User: How does this starting minibinder sit on its target, the MmyB-like transcription regulator ligand binding domain-containing protein from Paenibacillus?

Target: MMSPTLQRILDYLCPCPAFIADRRCNIIGWNKAASAVTSSIGPIGSEERNIVWLSFMRQEMRELVVNWEDFAKDFLTIFRNYYGQYSGDPWYADFTELCGRVSPQFSQLWQHGDLPTTAPVTVRELNHPEAGNMRFEITSFQVYAHADLRCCVYTPLPESETESKMRWLMKDIS

Starting design: SRRRVLLAILRALLKALRESGDGDDTIKVIRFYNPSSAVIFDIPPSFDDDEDLERFIEERMSRVF

Here is the predicted structure of the unmutated complex.
């Protein structure tokens, strides 16, 4: 459940894009920096606001993220861990089946989900259609409360001029 | 560096907690992830200044790295 305190944490992290996902990987909160960097994806309905779904079903996500396969594998690893932990929740099996029916790429990566990524990933690179190349350091943290919530934070790498690009993108949102 | 990122995150968290009312003190522990392990912090009730926060982080990070 999203709270005012969690939203303030997200807001204080600007200009670093940040969002919070629940145990089903639904995005339940985000800051203006995250809105700015994902503006090219267009409108996302509440039923589609799931990071696994968006990764596989929205072509704009594939075009935005450099090395999309590594990005998708990272979130599938998170999803698998929750699926294993909450296997009594039938949503996980139903969602997995749906994703496999809609996306051959999901089916392929899901069947081979024990394959290692090419490298430990602490950097996320984007090719934004307006801002160009942007590079972020990835940090995530989990909040121990009544729900398993994960916050993902993308910190601009200094050498990539990403921070100035983020500030430029954000002036159109505020 | 990774230390600077963690400091920024913890500062945002502590600022938000200080501004919270009594009914929003659900955040007691956080777990930071890195590619191969997790770093877990109990969130103390307060830090007096940035030096205390940096010392807290360094003590915890030295056990992981």
């Amino acid at each position: 459940m999203m709270s005012p305190t969690l939203q303030r944490i997200l807001d204080y992290l600007c200009p670093c894009p940040a969002f919070i996902a629940d145990r089903r990987c639904n995005i339940i909160g985000w800051n203006k920096a995250a809105s700015a960097v994902t503006s090219s994806i267009g409108p996302i309905g509440s039923e589609e606001r799931n990071i696994v779904w968006l990764s596989f079903m929205r072509q704009e996500m594939r075009e935005l993220v450099v090395n999309w396969e590594d990005f998708a594998k990272d979130f599938l690893t998170i999803f698998r861990n929750y699926y294993g932990q909450y296997s009594g929740d039938p949503w996980y099996a139903d969602f997995t089946e749906l994703c496999g029916r809609v996306s051959p790429q999901f089916s392929q990566l899901w069947q081979h989900g024990d394959l290692p990524t090419t490298a430990p990933v602490t950097v996320r690179e984007l090719n934004h259609p307006e801002a160009g190349n942007m590079r972020f350091e990835i940090t995530s943290f989990q909040v121990y409360a009544h729900a398993d919530l994960r916050c993902c934070v993308y910190t601009p790498l200094p050498e990539s001029e990403t921070e100035s690009k983020m500030r430029w993108l954000m002036k159109d949102i505020s | 560096s990774r230390r600077r990122v963690l400091l920024a995150i913890l500062r945002a968290l502590l600022k938000a907690l200080r501004e919270s009312g009594d009914g929003d003190d659900t955040i007691k522990v956080i777990r930071f992830y890195n590619p191969s392990s997790a770093v877990i912090f109990d969130i103390p009730p307060s830090f007096d200044d940035d030096e205390d926060l940096e010392r807290f982080i360094e003590e915890r990070m030295s056990r992981v790295f």

Expert: The binder's first helix lies against target helix residues R8, I9, Y12 and L13 and the neighboring sheet. Its first strand extends that sheet through backbone hydrogen bonds to target S140, Q142 and Y144. All structures here are computed, so every effect on binding is a prediction rather than a measurement.

User: What happens with L13V, E19D and R31K?

Expert: Binder L13 touches target I9, E19 hydrogen-bonds to target Y12, and R31 pairs with the target's Q142 backbone. This candidate is expected to be a stronger binder and becomes the parent sequence. The hydrogen bonds persist, and V13 also reaches target F141. Better hydrophobic packing may help, though no change is isolated.

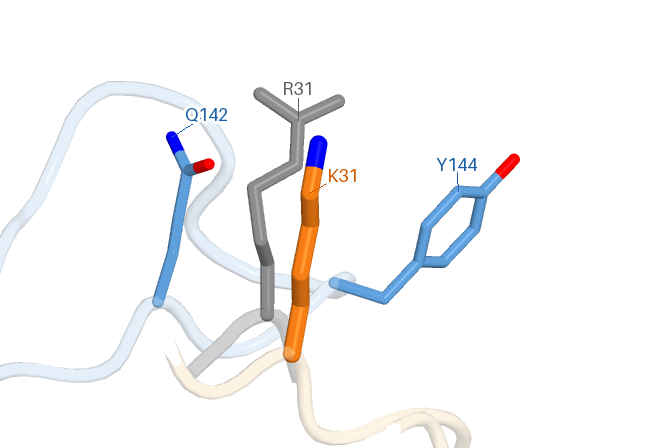
R31K near target Q142 and Y144, with the old side chain gray, the new one orange and target residues blue. Dashes in these pictures mark polar contacts in a single prediction; the text counts only contacts that most of the models share.

User: And I27V, V29F and N34W?

Expert: Binder I27 rests on target V143, V29 pairs with target Y144, and N34 grazes target T122 and I138. Predicted binding is about the same, so the parent sequence stays. V27 and F29 keep their partners, and W34 meets target T139. The backbone pairing apparently tolerates a larger side chain at 29.

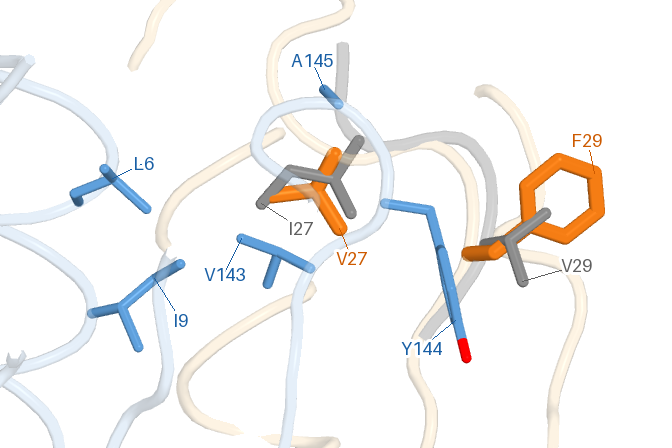
V29F and I27V beside target V143 and Y144.

User: What about S1A, A16R and F32Q?

Expert: Binder S1 brushes target E137, A16 nestles among target R8, I9 and Y12, and F32 contacts target F141. A much weaker binder is expected, with no reliable placement. Arginine may crowd that niche and repel target R8, while glutamine sacrifices a hydrophobic contact.

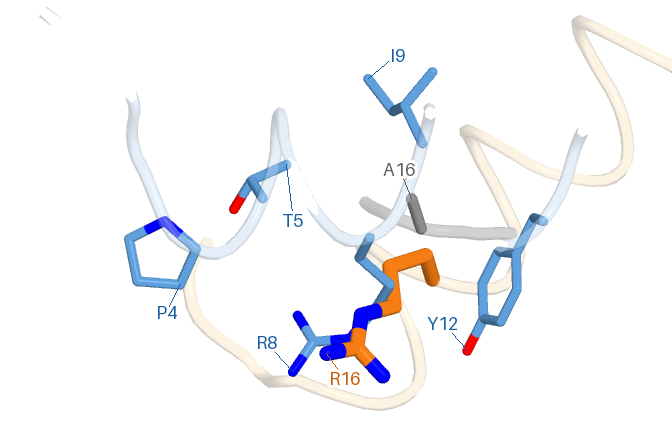
A16R laid onto the parent sequence's pose, near target R8, I9 and Y12.

User: How do R2K, L6F and K31L fare?

Expert: Binder R2 bonds to target E137 and T139, L6 skims T139, and K31 pairs with target Q142. The candidate is expected to bind about as well and is not kept. K2 preserves the salt bridge, F6 meets target T139, and L31 meets target F141. The strand slips by one residue, with binder K28 and I30 taking over the pairing, so gains and losses may cancel.

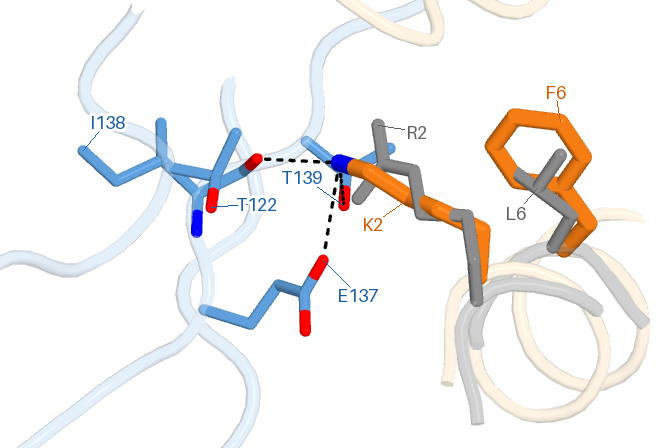
R2K and L6F near target E137, I138 and T139.

User: What do K15M and A16N do?

Expert: Binder K15 leans on target Y12, and A16 sits among target R8, I9 and Y12. The pair is expected to make a weaker binder. M15 has no lasting contact, and N16 hydrogen-bonds to target T5 and R8. Binder V5, I9 and V13 each lose a sheet contact, suggesting the helix is displaced.

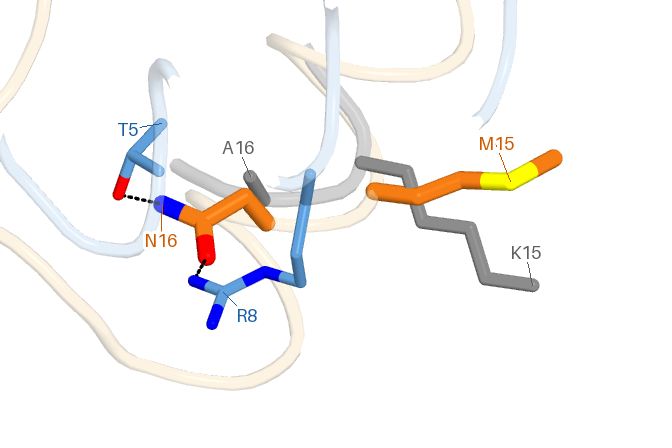
A16N and K15M near target T5 and R8, with the old binder laid onto the new pose.

User: And Y33T, S36G and M61L?

Expert: Binder Y33 pairs with target S140 and touches F141, Q142 and R150; binder S36 and M61 have no steady partners. This is expected to be a stronger binder, and it replaces the parent sequence. T33 keeps the pairing and hydrogen-bonds to target R150, while binder F32 gains target T139. Threonine suits strands, but G36 and L61 could contribute without touching the target.

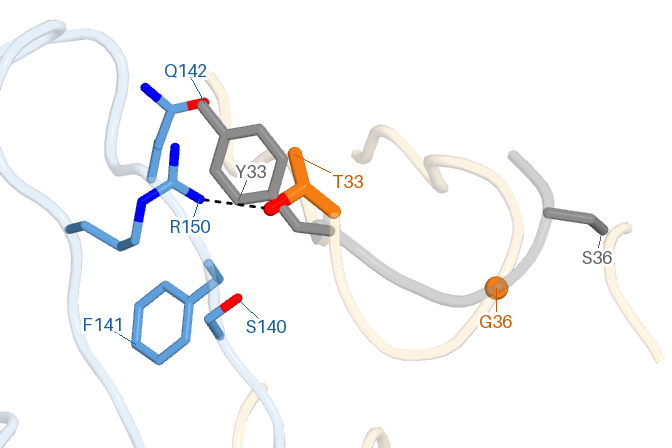
Y33T and S36G, with target S140, Q142 and R150.

User: What comes of A8G and I9K?

Expert: Binder A8 grazes target L13, while binder I9 fits against target L13, T139, F141 and V153. The expectation is a far weaker binder, without a dependable pose. Lysine would bury a charge in a largely hydrophobic patch, and glycine may loosen the helix.

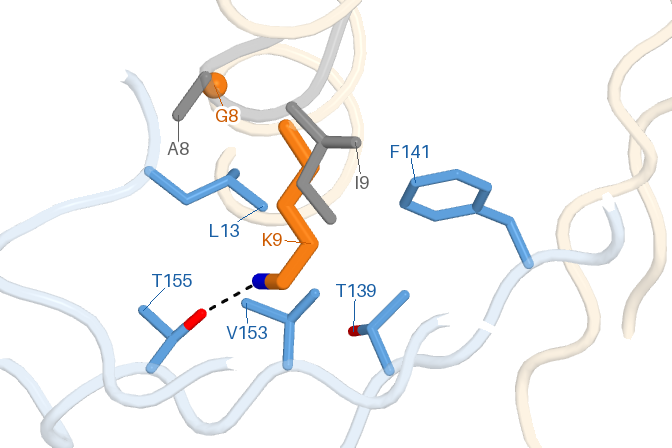
I9K and A8G by target L13, T139, F141 and V153.

User: How about A8W, A16P and D24Q?

Expert: Binder A8 skims target L13, A16 occupies its niche by target Y12, and D24 brushes target S3 and T5. This candidate is expected to be a weaker binder. W8 engages target L13 and C16, P16 keeps its neighbors, and Q24 grazes target A145 and H146. Binder D19 and S20 lose their hydrogen bonds to the target helix, possibly because proline distorts the binder's helix.

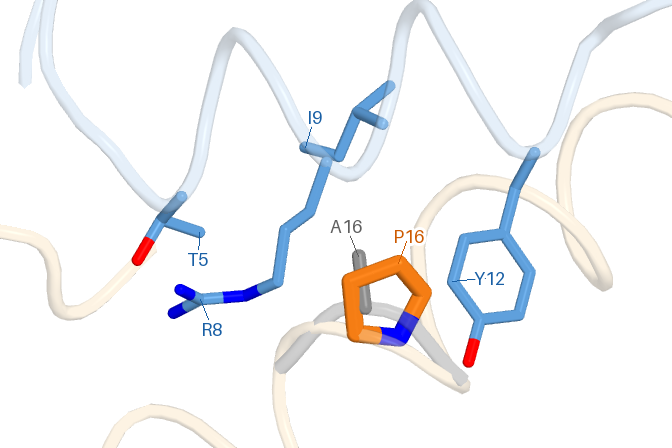
A16P among target T5, R8, I9 and Y12.

User: What about I30V and P35E?

Expert: Binder I30 lies against target F141, and P35 has no steady contact. A weaker binder is expected. V30 still meets target F141, and E35 just reaches target P120 and T122. The contacts do little to explain the loss.

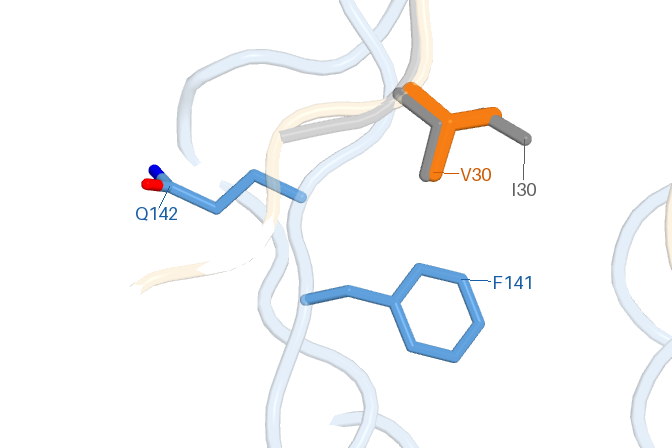
I30V beside target F141 and Q142.

User: And S20A, V29P and I43T?

Expert: Binder S20 hydrogen-bonds to target T5 and R8, V29 pairs with target Y144, and I43 has no regular partner. Together they are expected to give a much weaker binder. A20 loses those bonds, and T43 stays uninvolved. P29 still pairs with target Y144, but proline has no amide hydrogen to donate and may strain the strand.

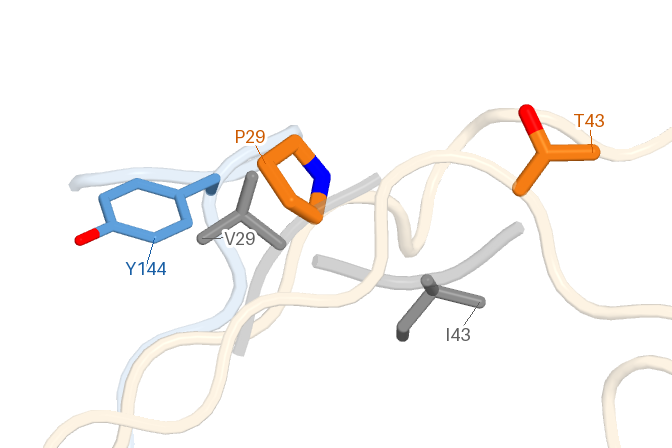
V29P and I43T, with target Y144.

User: What if S20A comes with P35G?

Expert: Binder S20 bonds to target T5 and R8, while P35 makes no lasting contact. This too is expected to be a weaker binder. A20 only grazes those partners, and G35 brushes target P120. Losing the serine hydroxyl plausibly hurts both S20A candidates, though a floppier loop could matter here.

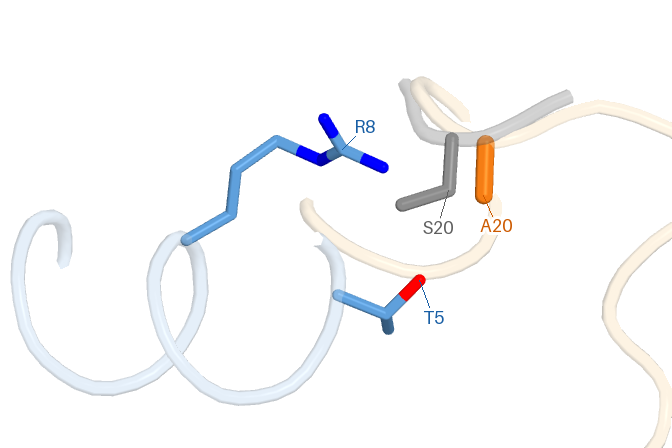
S20A near target T5 and R8.

User: How do A8I and F32I turn out?

Expert: Binder A8 lightly touches target L13, and F32 contacts target T139 and F141. The result is expected to be a stronger binder and is carried forward as the parent sequence. I8 skims target L13, C16 and T155, while I32 retains only F141. Binder R4, V5 and K28 gain contacts with target P156, T139 and Y144 respectively, although binder I9 loses target V153. Strand-favoring I32 may help the interface settle, but the credit cannot be separated from I8.

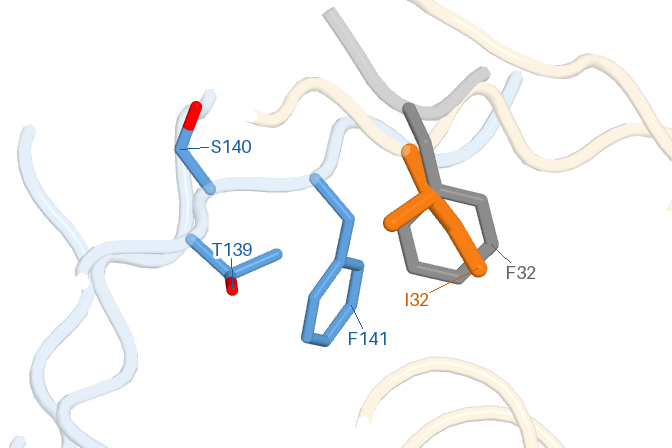
F32I beside target T139, S140 and F141.

User: What happens with R2D, A16V and K31V?

Expert: Binder R2 now only grazes target E137, A16 adjoins target R8, I9 and Y12, and K31 pairs with target Q142. A far weaker binder is expected, and no trustworthy pose emerges. Aspartate may repel target E137, and branched valine may fit poorly where alanine sits.

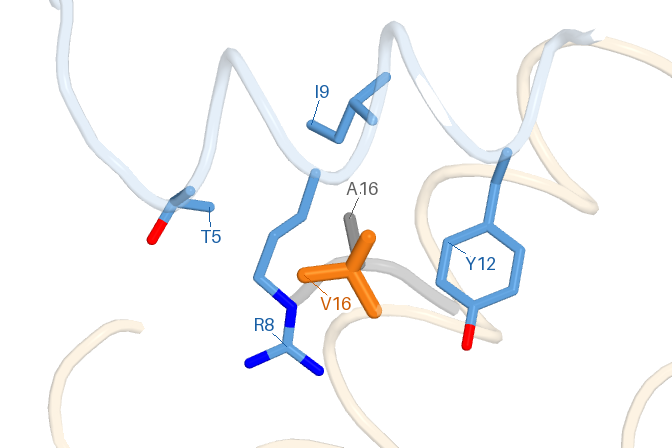
A16V among target R8, I9 and Y12.

User: And V5Y, A12N and K15Y?

Expert: Binder V5 contacts target E137, T139 and T155; binder A12 and K15 flank target Y12, with A12 also meeting target L13. This candidate is expected to be a much weaker binder, its placement uncertain. Tyrosine may overfill position 5, and asparagine puts a polar group against hydrophobic neighbors.

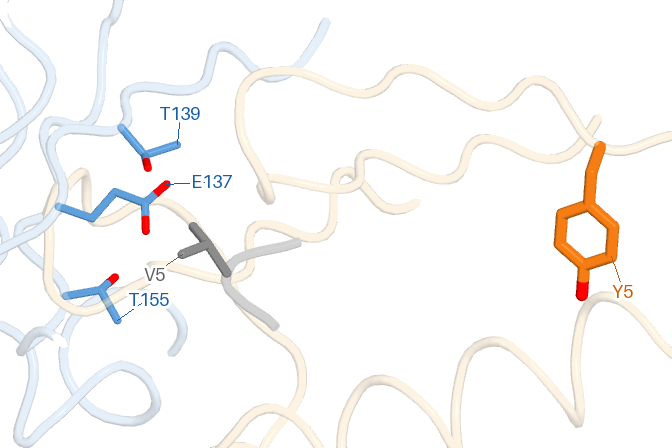
V5Y laid onto the parent sequence's pose, near target E137, T139 and T155.

User: What do S1R and T26I do?

Expert: Binder S1 hydrogen-bonds to target E137, and T26 pairs with the target's A145 backbone. They are expected to yield a weaker binder. Both bonds disappear, with R1 forming no salt bridge despite its charge. Binder K28 also releases target Y144, suggesting that the strand's start frays.

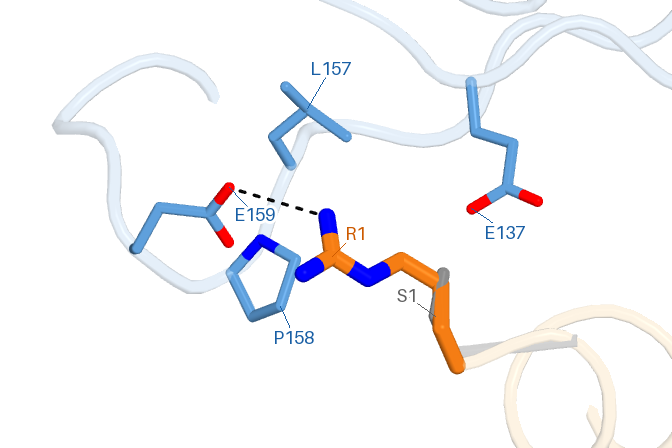
S1R near target E137, L157 and P158.

User: How about V5K, A16E and T26F?

Expert: Binder V5 touches target E137, T139 and T155, A16 tucks beside target R8, and T26 bonds to target A145. Expect a far weaker binder. E16 forms a salt bridge with target R8, but binder S20 loses target T5 and R8. K5 gives up target T139, and F26 loses steady contact. The new charge pair apparently cannot repay these losses.

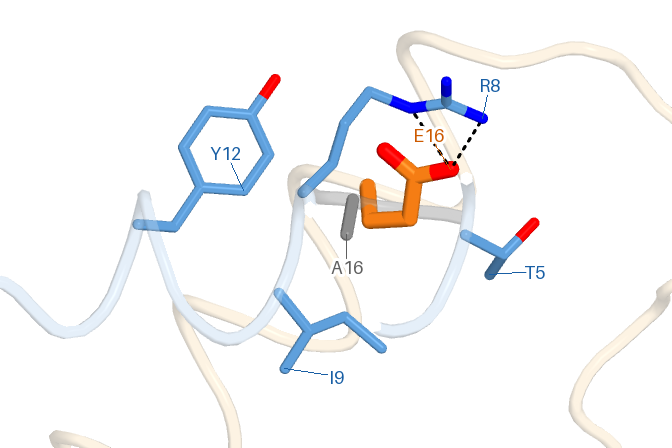
A16E among target T5, R8, I9 and Y12.

User: And V13M, K31N and T33V?

Expert: Binder V13 contacts target I9 and F141, while K31 and T33 pair with target Q142 and S140. The combination is expected to be a much weaker binder. M13 keeps its partners, but N31, V33 and binder V29 lose their backbone bonds to the target. That unzipping probably explains the drop, whichever change triggers it.

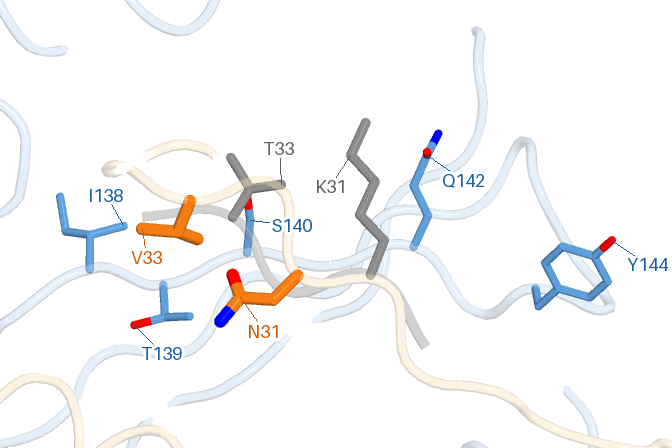
K31N and T33V along target S140, Q142 and Y144.

User: What about T26S, P35A and I43T?

Expert: Binder T26 bonds to target A145, P35 now rests on target P120, V121 and T122, and I43 has no steady partner. A weaker binder is expected. S26 loses the bond, A35 loses the loop contacts, and T43 gains none. Binder I27 and N34 also release target V143 and T139, suggesting both ends of the strand loosen.

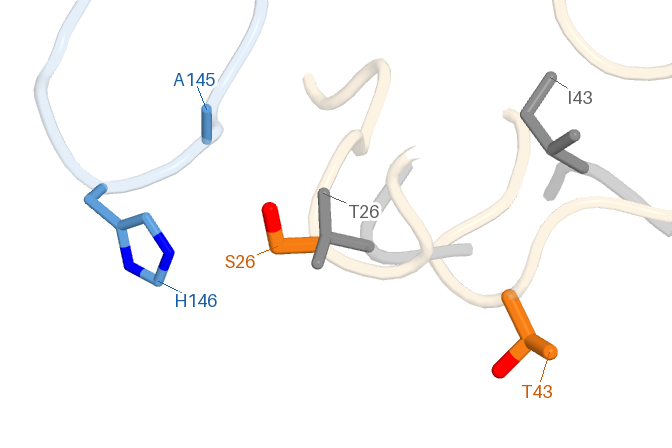
T26S and I43T, with target A145 and H146.

User: Which design is best overall?

Expert: The A8I and F32I candidate, which also carries L13V, E19D, R31K, Y33T, S36G and M61L. It is expected to be a much stronger binder than the starting design, with a confidently modeled interface.

Final design: SRRRVLLIILRAVLKALRDSGDGDDTIKVIKITNPGSAVIFDIPPSFDDDEDLERFIEERLSRVF

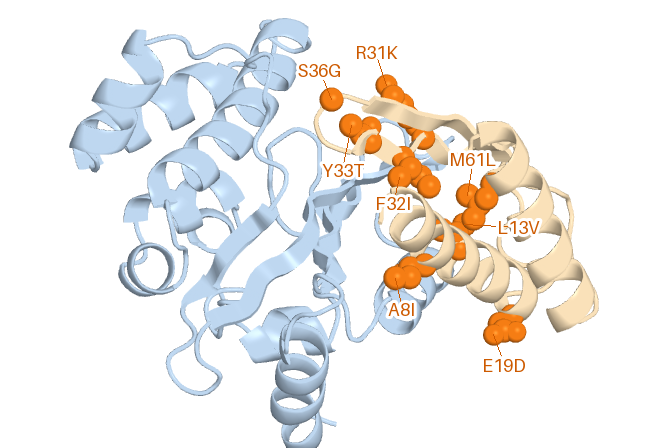
The final complex, target pale blue and binder pale orange, with side chains that differ from the start as orange spheres.

User: What does this target want from a binder?

Expert: The predictions favor a strand paired along target S140 to A145, with a helix packed alongside. On the binder, they favor aliphatic side chains at 5, 9, 13, 30 and 32, covering the patch around target T139 and F141, and small alanines at 12 and 16 against target Y12. Binder D19 and S20 supply hydrogen bonds to the target helix, while T26, T33 and P35 suit the strand's ends.

They disfavor charge at binder positions 5 and 9, anything larger than alanine at 16, proline within the helix or paired strand, and losing the hydroxyl at 20. Because the changes come in groups, each preference is an inference.